User: The target is a heavy-metal-associated domain-containing protein from Glaciimonas sp.: MRSETLKLTGTTTQVRADSVIRKLQSVKGVSGVVVVLENSEVNIQFDDQVTSAQELQNVLVQAGYATSPDKSRHGENGSCCGSCGG

The starting binder is an antibody Fv: VH: QVQLQESGPGLVKPSETLSLTCTVSGGSVNSAYWSWIRQPPGKGLEWIGYIDLSGSTNYNPSLKSRVTISVDTAKNQFSLNLNSVTAADTAVYYCARLPRLLVLGGPMSLSMDVWGQGTPVTVSS VL: DIVMTQSPLSLPVTPGEPASMSCRSSQSLLNSNGYNGLDWYLQKPGQSPQLLIYLASIRASGVSDRFSGSGSGTNFTLKISRVEAEDVGVYYCMQNFQLPFTFGPGTKVDIK

The two are predicted to dock like this:
């Protein structure tokens, strides 16, 4: 069982935090999710035999709750806009 | 980064009111819960109270309703007033931020994640 | 009021070695959601307290992974996997399960 703290983007309201918690809790292997509202952070407890911090970060990015920590590490999709437009 | 700084007189006479102010920088006083804590010389920590986002307050019953915590939005500050002080109120006074921890099913608990430097207050004739 | 106790009150340590300290509460701090309302704070010499651990086991942002919290109900432990000189200070547990919030008396950690 592992624990990771990830940053969220945008305003972290209670409604947005509830949505983040429900999204992460639905991921197989996640056992606990805690949002620190004033810090825009989420702590995730998970089984690292089932999922990973990278997968959970990707879930947040695809749902619009976070950004990639380094776009150059993911490589561009052959598109210059990967660094220009997000 | 939110930063907190206490200010106020370091010496207060017995029976008078202790008044302290905490200045919030790097954030808004309207964006969090705020708390006061004190530490008598050579002793441990005692929680005084907090004020929430609605302006509602919760105080340690040990202070017998002598305490008032308030917010000044225009100055981006919150304050502590402690009435009728005695030598037992001599301490270092800290202000702190209380972020809310949210889990499935709603808010859970309040931790003090950012503290001011502390300001020593002596109650003496 | 929930009474918090800590042991030992004084903990001499050797840099590079592990360290461990306890916190006990007079009643359970376990919420119905399965989390415990317990924080750990470090007050280094001449400094204000800083949050290390919240909800008994979650490290605050920026806190070294050498620190870990564990326990549930009424019995909680803080461990330092490898003590460093900068870890010197007083470690307080605090319950925020119910009002008023109450602190333990502290464990003073010093280099031998």
């Amino acid at each position: 069982m592992r624990s990771e703290t990830l940053k969220l983007t945008g305003t972290t309201t209670q409604v947005r935090a509830d949505s983040v918690i429900r999204k992460l809790q639905s991921v197989k292997g996640v056992s606990g999710v805690v949002v620190v509202l004033e810090n825009s952070e989420v702590n995730i407890q998970f089984d690292d035999q089932v999922t990973s911090a990278q997968e959970l970060q990707n879930v947040l990015v695809q749902a619009g709750y976070a950004t990639s920590p380094d776009k150059s590490r993911h490589g561009e999709n052959g598109s210059c806009c990967g660094s220009c437009g997000g | 980064q939110v930063q907190l700084q206490e200010s106020g007189p370091g010496l207060v006479k017995p029976s008078e009111t202790l008044s302290l102010t905490c200045t919030v920088s790097g954030g808004s006083v309207n964006s969090a819960y705020w708390s006061w804590i004190r530490q008598p010389p050579g002793k441990g920590l005692e929680w005084i109270g907090y004020i929430d986002l609605s302006g509602s307050t919760n105080y340690n019953p040990s202070l017998k309703s002598r305490v008032t915590i308030s917010v000044d939005t225009a100055k981006n500050q919150f304050s502590l007033n402690l009435n009728s002080v005695t030598a037992a109120d001599t301490a270092v006074y800290y202000c702190a931020r209380l972020p809310r921890l949210l889990v499935l099913g709603g808010p859970m608990s309040l931790s003090m994640d950012v503290w001011g430097q502390g300001t020593p207050v002596t109650v003496s004739s | 009021d929930i009474v918090m106790t800590q042991s030992p009150l004084s903990l001499p340590v050797t840099p590079g070695e592990p360290a461990s300290m306890s916190c006990r509460s007079s009643q359970s701090l376990l919420n119905s959601n399965g989390y415990n309302g317990l924080d750990w704070y470090l007050q280094k010499p001449g400094q204000s307290p800083q949050l290390l651990i919240y909800l008994a086991s979650i490290r605050a942002s920026g806190v070294s992974d050498r620190f870990s919290g564990s326990g549930s109900g009424t019995n909680f432990t803080l461990k330092i996997s490898r003590v460093e000189a900068e870890d010197v200070g007083v470690y307080y547990c605090m319950q925020n399960f119910q009002l008023p919030f109450t602190f333990g008396p502290g464990t003073k950690v010093d280099i031998k």

Where do they meet?

Advisor: The site spans the target's strand around V34 to V36, the adjoining L37, E38 and N39, and a helix running through Q14, D18, I21 and R22. The binder approaches mainly with heavy CDR-H3, alongside light CDR-L1 and CDR-L2. Numbering is sequential along each chain. All structures and binding outcomes here are computed, not measured.

User: In CDR-H3, heavy P99 rests against target V36 and E38. Does P to D at position 99 loosen the binder's hold?

Advisor: No, the predicted hold is about the same, so proline stays. The aspartate hydrogen-bonds to N39 and the E38 backbone, but its negative charge near E38 may cancel that benefit.

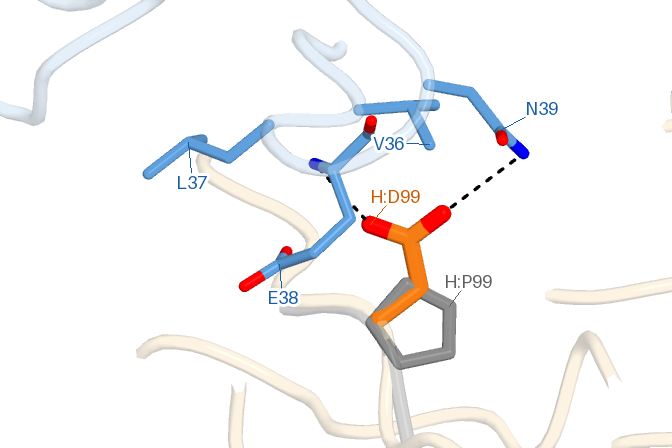
Heavy P to D at position 99 beside target V36 to N39, with the old side chain gray, the new one orange and the target blue. Here and below, any dashes link polar atoms that lie close in one sampled model; the text goes by what most predictions agree on, which may be fewer bonds.

User: Heavy L101 lies on target V36. Does L to Y at position 101 improve binding?

Advisor: Yes, predicted binding improves, making this the best design so far. Tyrosine reaches both V34 and V36, probably covering more of that hydrophobic strand. The gain comes despite lost hydrogen bonds from heavy D113 to N39 and light S61 to E41.

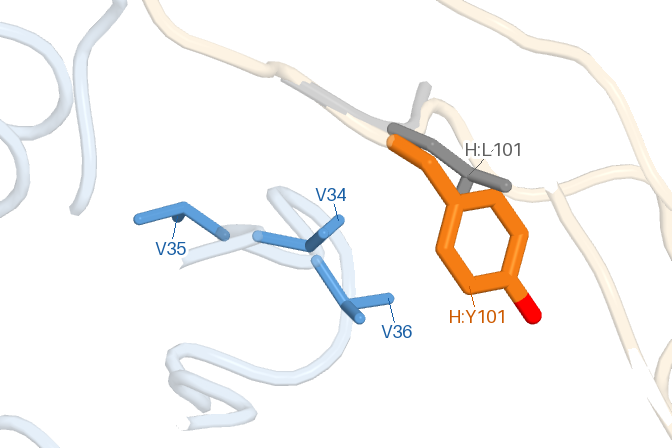
Heavy L to Y at position 101, with target V34, V35 and V36.

User: Heavy R97 hydrogen-bonds to target N39. Tell me whether R to K at position 97 affects binding.

Advisor: It seems to: predicted binding weakens sharply, and arginine stays. The variant has no reliably placed complex, so contacts cannot explain the drop. Keeping the positive charge is evidently not enough.

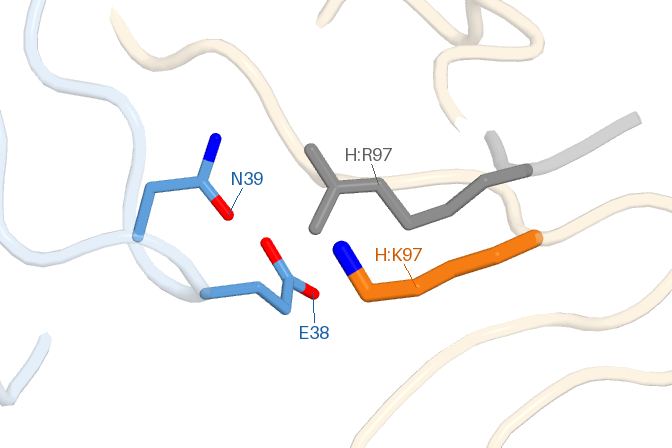
Heavy R to K at position 97, with target E38 and N39.

User: Heavy P99 now leans on target E38. Does P to A at position 99 reduce the hold?

Advisor: No, the modelled hold becomes firmer, and alanine is carried forward. It keeps the E38 contact, and heavy R97 now meets E38 too. A small, uncharged residue without proline's ring may let the loop settle more comfortably.

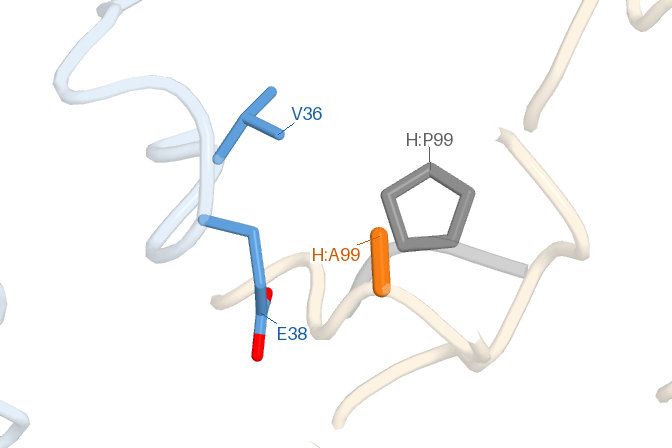
Heavy P to A at position 99, with target V36 and E38.

User: Heavy L98 grazes target E38, while heavy R100 forms a salt bridge with it and lies along L37. Do L to H at position 98 and R to L at position 100 together improve binding?

Advisor: No, predicted binding is far worse, and both are dropped. Histidine still only grazes E38. Leucine keeps the backbone hydrogen bonds to L37 and E38, but the salt bridge disappears, as does heavy A99's contact with E38. Losing the charge pair is a likely cause, though neither replacement is isolated.

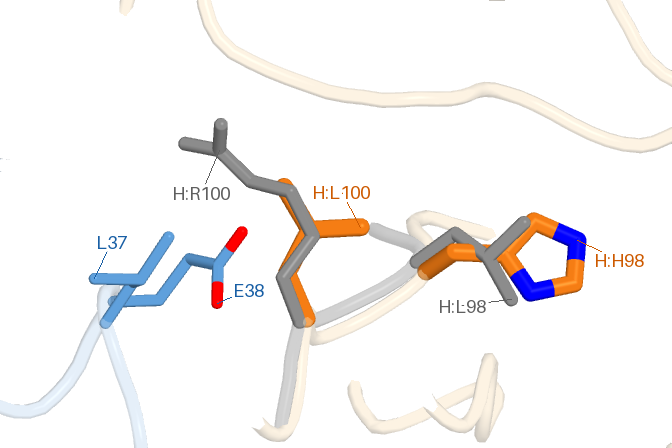
Heavy L to H at position 98 and R to L at position 100, with target L37 and E38.

User: Heavy P107, further along CDR-H3, has no stable target contact. Tell me whether P to I at position 107 matters.

Advisor: It doesn't appear to in the prediction, so this variant is set aside. Isoleucine just brushes Q14. Heavy L102, L104 and G105 gain helix contacts at A17 and D18, while contacts with V34 and Q25 are lost elsewhere, perhaps an even trade.

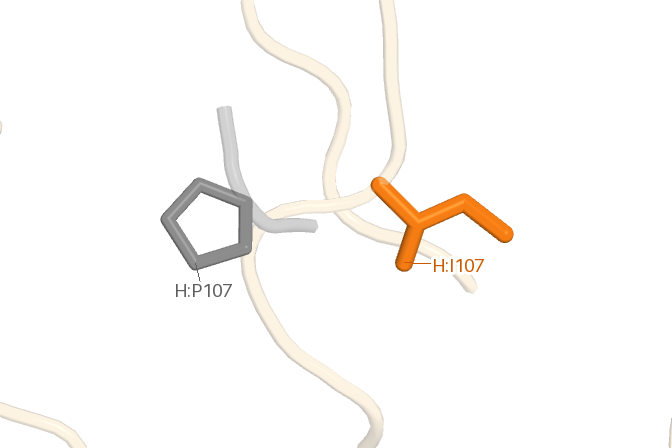
Heavy P to I at position 107, with the old binder laid onto the new pose.

User: Heavy A99 sits against target E38. Does A to Y at position 99 weaken the hold?

Advisor: Yes, the predicted hold is greatly reduced, so alanine remains. Tyrosine touches V36, E38 and N39 and hydrogen-bonds to N39. However, heavy R97 loses its own bond to N39, and heavy L102 leaves Q14 and L37 for I21. The bulky ring probably displaces the loop.

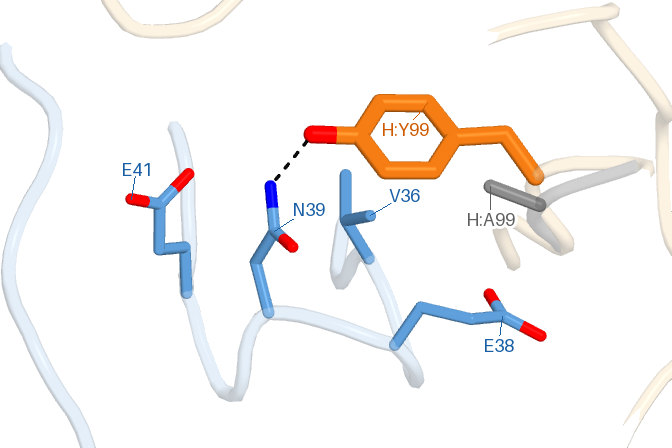
Heavy A to Y at position 99, with target V36, E38, N39 and E41.

User: Neither heavy P107 nor M108 touches the target consistently. Do P to I at position 107 and M to L at position 108 together improve binding?

Advisor: Yes, modelled binding improves, and this becomes the best design so far. The new residues only skim Q14 and V34, respectively. Heavy L102 and L104 gain contacts with A17 and D18, and the heavy V103 backbone bonds to Q14. The bond from heavy R97 to N39 goes, along with some packing at V34 and Q25. The benefit may come through loop shape. Since isoleucine alone is neutral, leucine seems to matter, either itself or in combination.

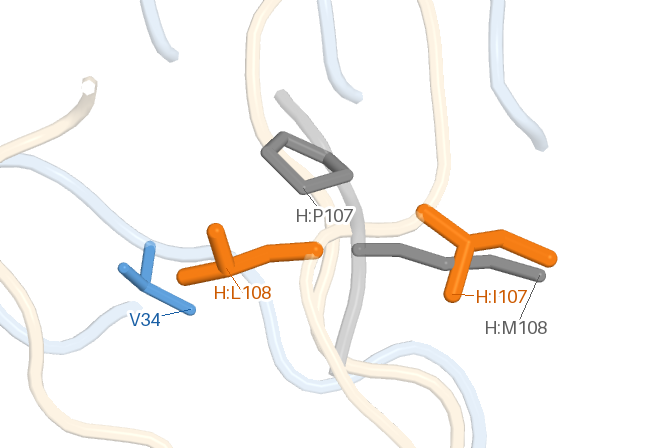
Heavy P to I at position 107 and M to L at position 108 near target V34, with the old binder laid onto the new pose.

User: Heavy S31 in CDR-H1 hardly reaches target E38. Tell me whether S to Y at position 31 affects binding.

Advisor: Predicted binding appears unchanged, and serine stays. Light S61 regains its bond to E41, but tyrosine remains marginal to E38, probably too peripheral to help.

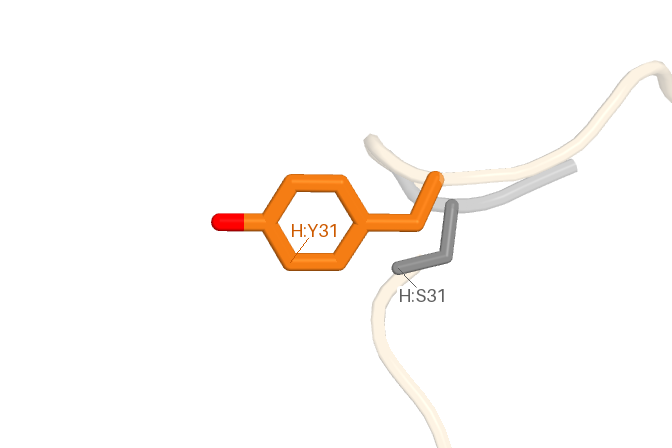
Heavy S to Y at position 31, with no target residue close enough to draw.

User: Heavy V103 bonds to target Q14 through its backbone. Does V to L at position 103 reduce the hold?

Advisor: No, the computed hold is essentially unaffected, so valine stays. Leucine preserves that bond and adds contact with V34, which may offer little because other residues already cover it.

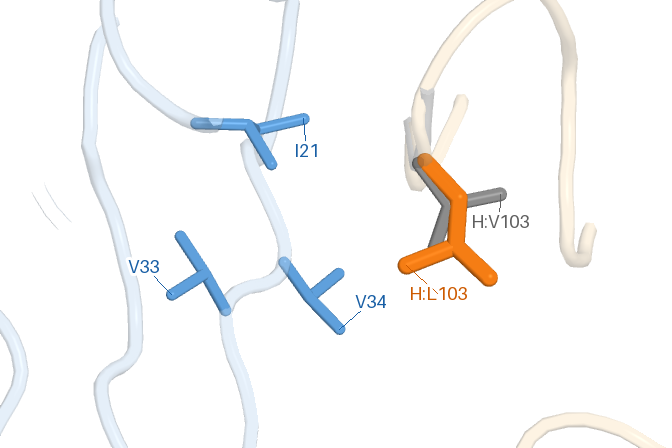
Heavy V to L at position 103, with target I21, V33 and V34.

User: Heavy L104 nestles against target D18, I21 and R22. Light Y35 in CDR-L1 covers V34 and hydrogen-bonds to the V33 backbone. Do heavy L to W at position 104 and light Y to I at position 35 improve binding?

Advisor: No, they make predicted binding much worse, and neither is kept. Tryptophan retains only I21, isoleucine has no lasting contact, and the loop's backbone bonds to Q14 and D18 vanish. Crowding at the helix, loss of the tyrosine's grip, or both could be responsible.

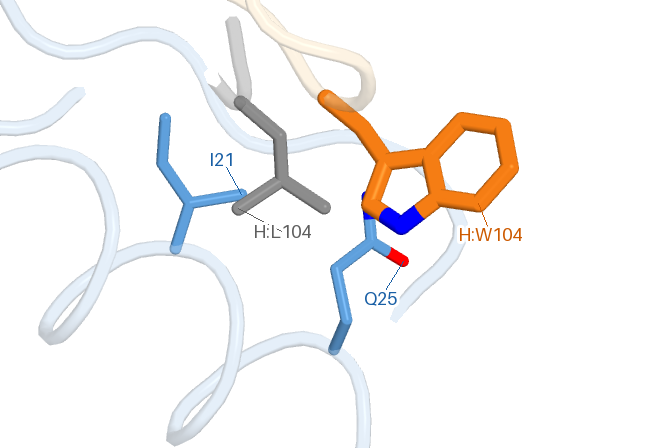
Heavy L to W at position 104 near target I21 and Q25, with the old binder laid onto the new pose.

User: Heavy R97 now rests on target E38, and heavy G106 brushes Q14. Tell me whether R to Q at position 97 with G to Q at position 106 changes binding.

Advisor: Not appreciably in the model, so neither is adopted. Both glutamines make only glancing contact, while heavy D113 and light S61 recover their bonds to N39 and E41. Arginine therefore seems dispensable in this setting, which leaves the earlier lysine result unexplained.

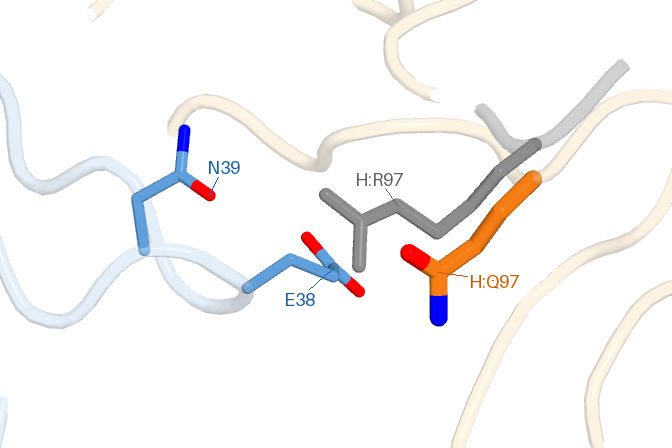
Heavy R to Q at position 97, with target E38 and N39.

User: Light S61 in CDR-L2 skims target N39 and E41. Does S to K at position 61 loosen the hold?

Advisor: No, the expected hold is similar, and serine remains. Lysine ends up near the target's positive K7 and forms no salt bridge with E41. This edge position may be exposed enough to tolerate the like charge.

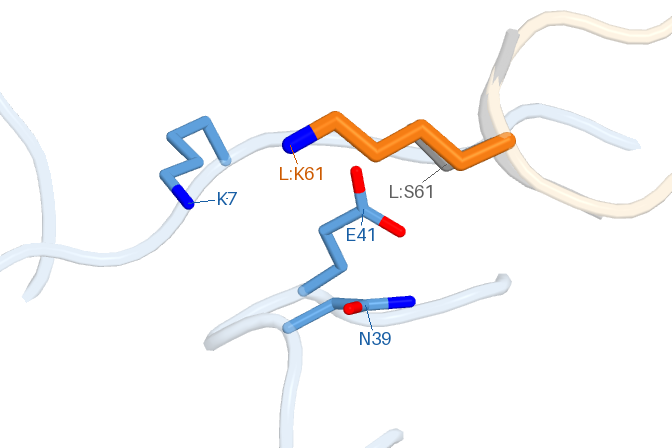
Light S to K at position 61, with target K7, N39 and E41.

User: Heavy Y101 covers target V34 and V36. Heavy L102 touches Q14, A17 and L37 and pairs backbones with V35. Do Y to T at position 101 and L to N at position 102 improve binding?

Advisor: No, the prediction is roughly neutral, so the best design so far stands. Threonine still reaches both valines, and asparagine keeps L37 and the V35 pairing. Contacts with Q14 and A17 fade, while the heavy D113 and light S61 bonds return. Valine coverage and backbone pairing may matter more than the exact side chains.

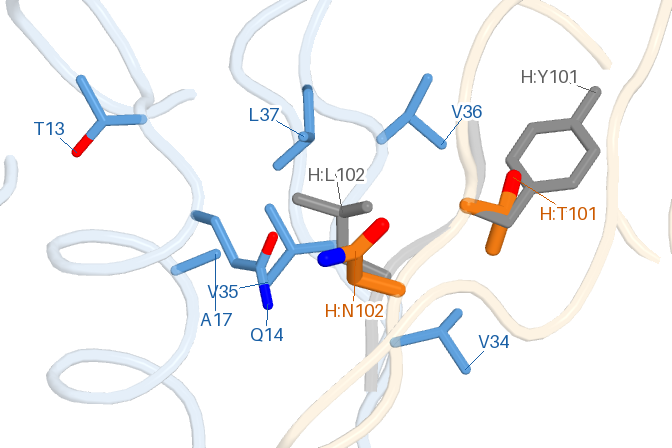
Heavy Y to T at position 101 and L to N at position 102, with target Q14, A17 and V34 to L37.

User: Heavy L104 meets target D18, I21 and R22. Tell me whether L to Y at position 104 affects binding.

Advisor: It doesn't appear to change predicted binding, so leucine stays. Tyrosine keeps D18 and R22 but gives up I21, and heavy L102 loses A17. The helix surface apparently accommodates a ring without rewarding it.

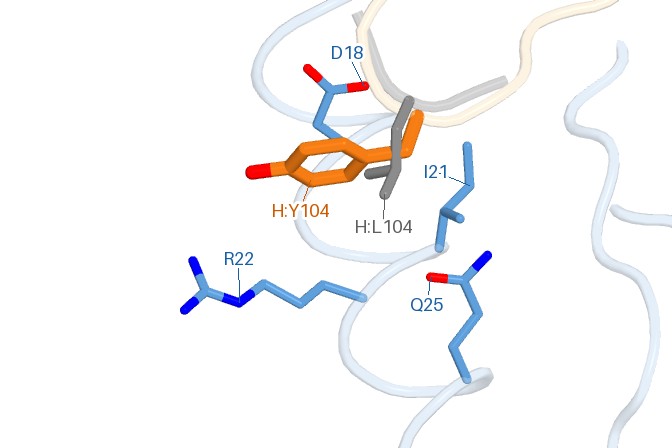
Heavy L to Y at position 104, with target D18, I21, R22 and Q25.

User: Which design is best overall?

Advisor: The one carrying heavy A99, Y101, I107 and L108. It is predicted to bind far better than the start, with a confidently modelled interface: VH: QVQLQESGPGLVKPSETLSLTCTVSGGSVNSAYWSWIRQPPGKGLEWIGYIDLSGSTNYNPSLKSRVTISVDTAKNQFSLNLNSVTAADTAVYYCARLARYLVLGGILSLSMDVWGQGTPVTVSS VL: DIVMTQSPLSLPVTPGEPASMSCRSSQSLLNSNGYNGLDWYLQKPGQSPQLLIYLASIRASGVSDRFSGSGSGTNFTLKISRVEAEDVGVYYCMQNFQLPFTFGPGTKVDIK

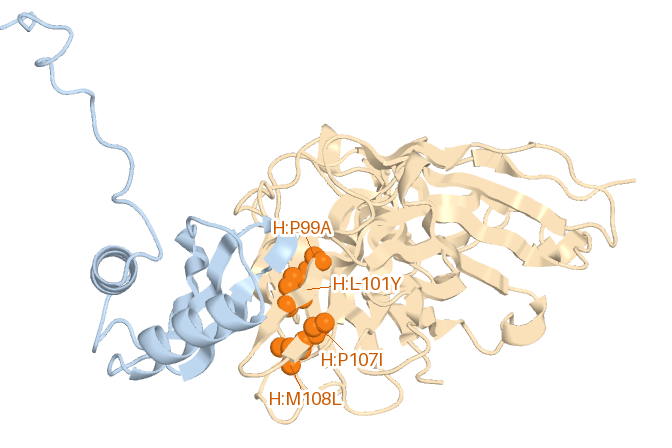
The final complex, with the target pale blue, the binder pale orange and the changed side chains as orange spheres.

User: What does this target want from a binder?

Advisor: The predictions favor a CDR-H3 that pairs its backbone with target V35 and L37 through heavy 102 and 100, with arginine at heavy 100 facing E38. They favor a small, uncharged residue at heavy 99 and coverage of V34 and V36 by heavy 101, where tyrosine beats leucine, supported by light Y35, Y54 and L55. Leucine at heavy 104 suits the helix, and heavy I107 with L108 seems to help indirectly.

They disfavor tyrosine at heavy 99 and lysine at heavy 97. Also to avoid are heavy H98 with L100, and heavy W104 with light I35, although the blame within each pair is unresolved. Larger side chains at heavy 31 and light 61 bring no predicted gain.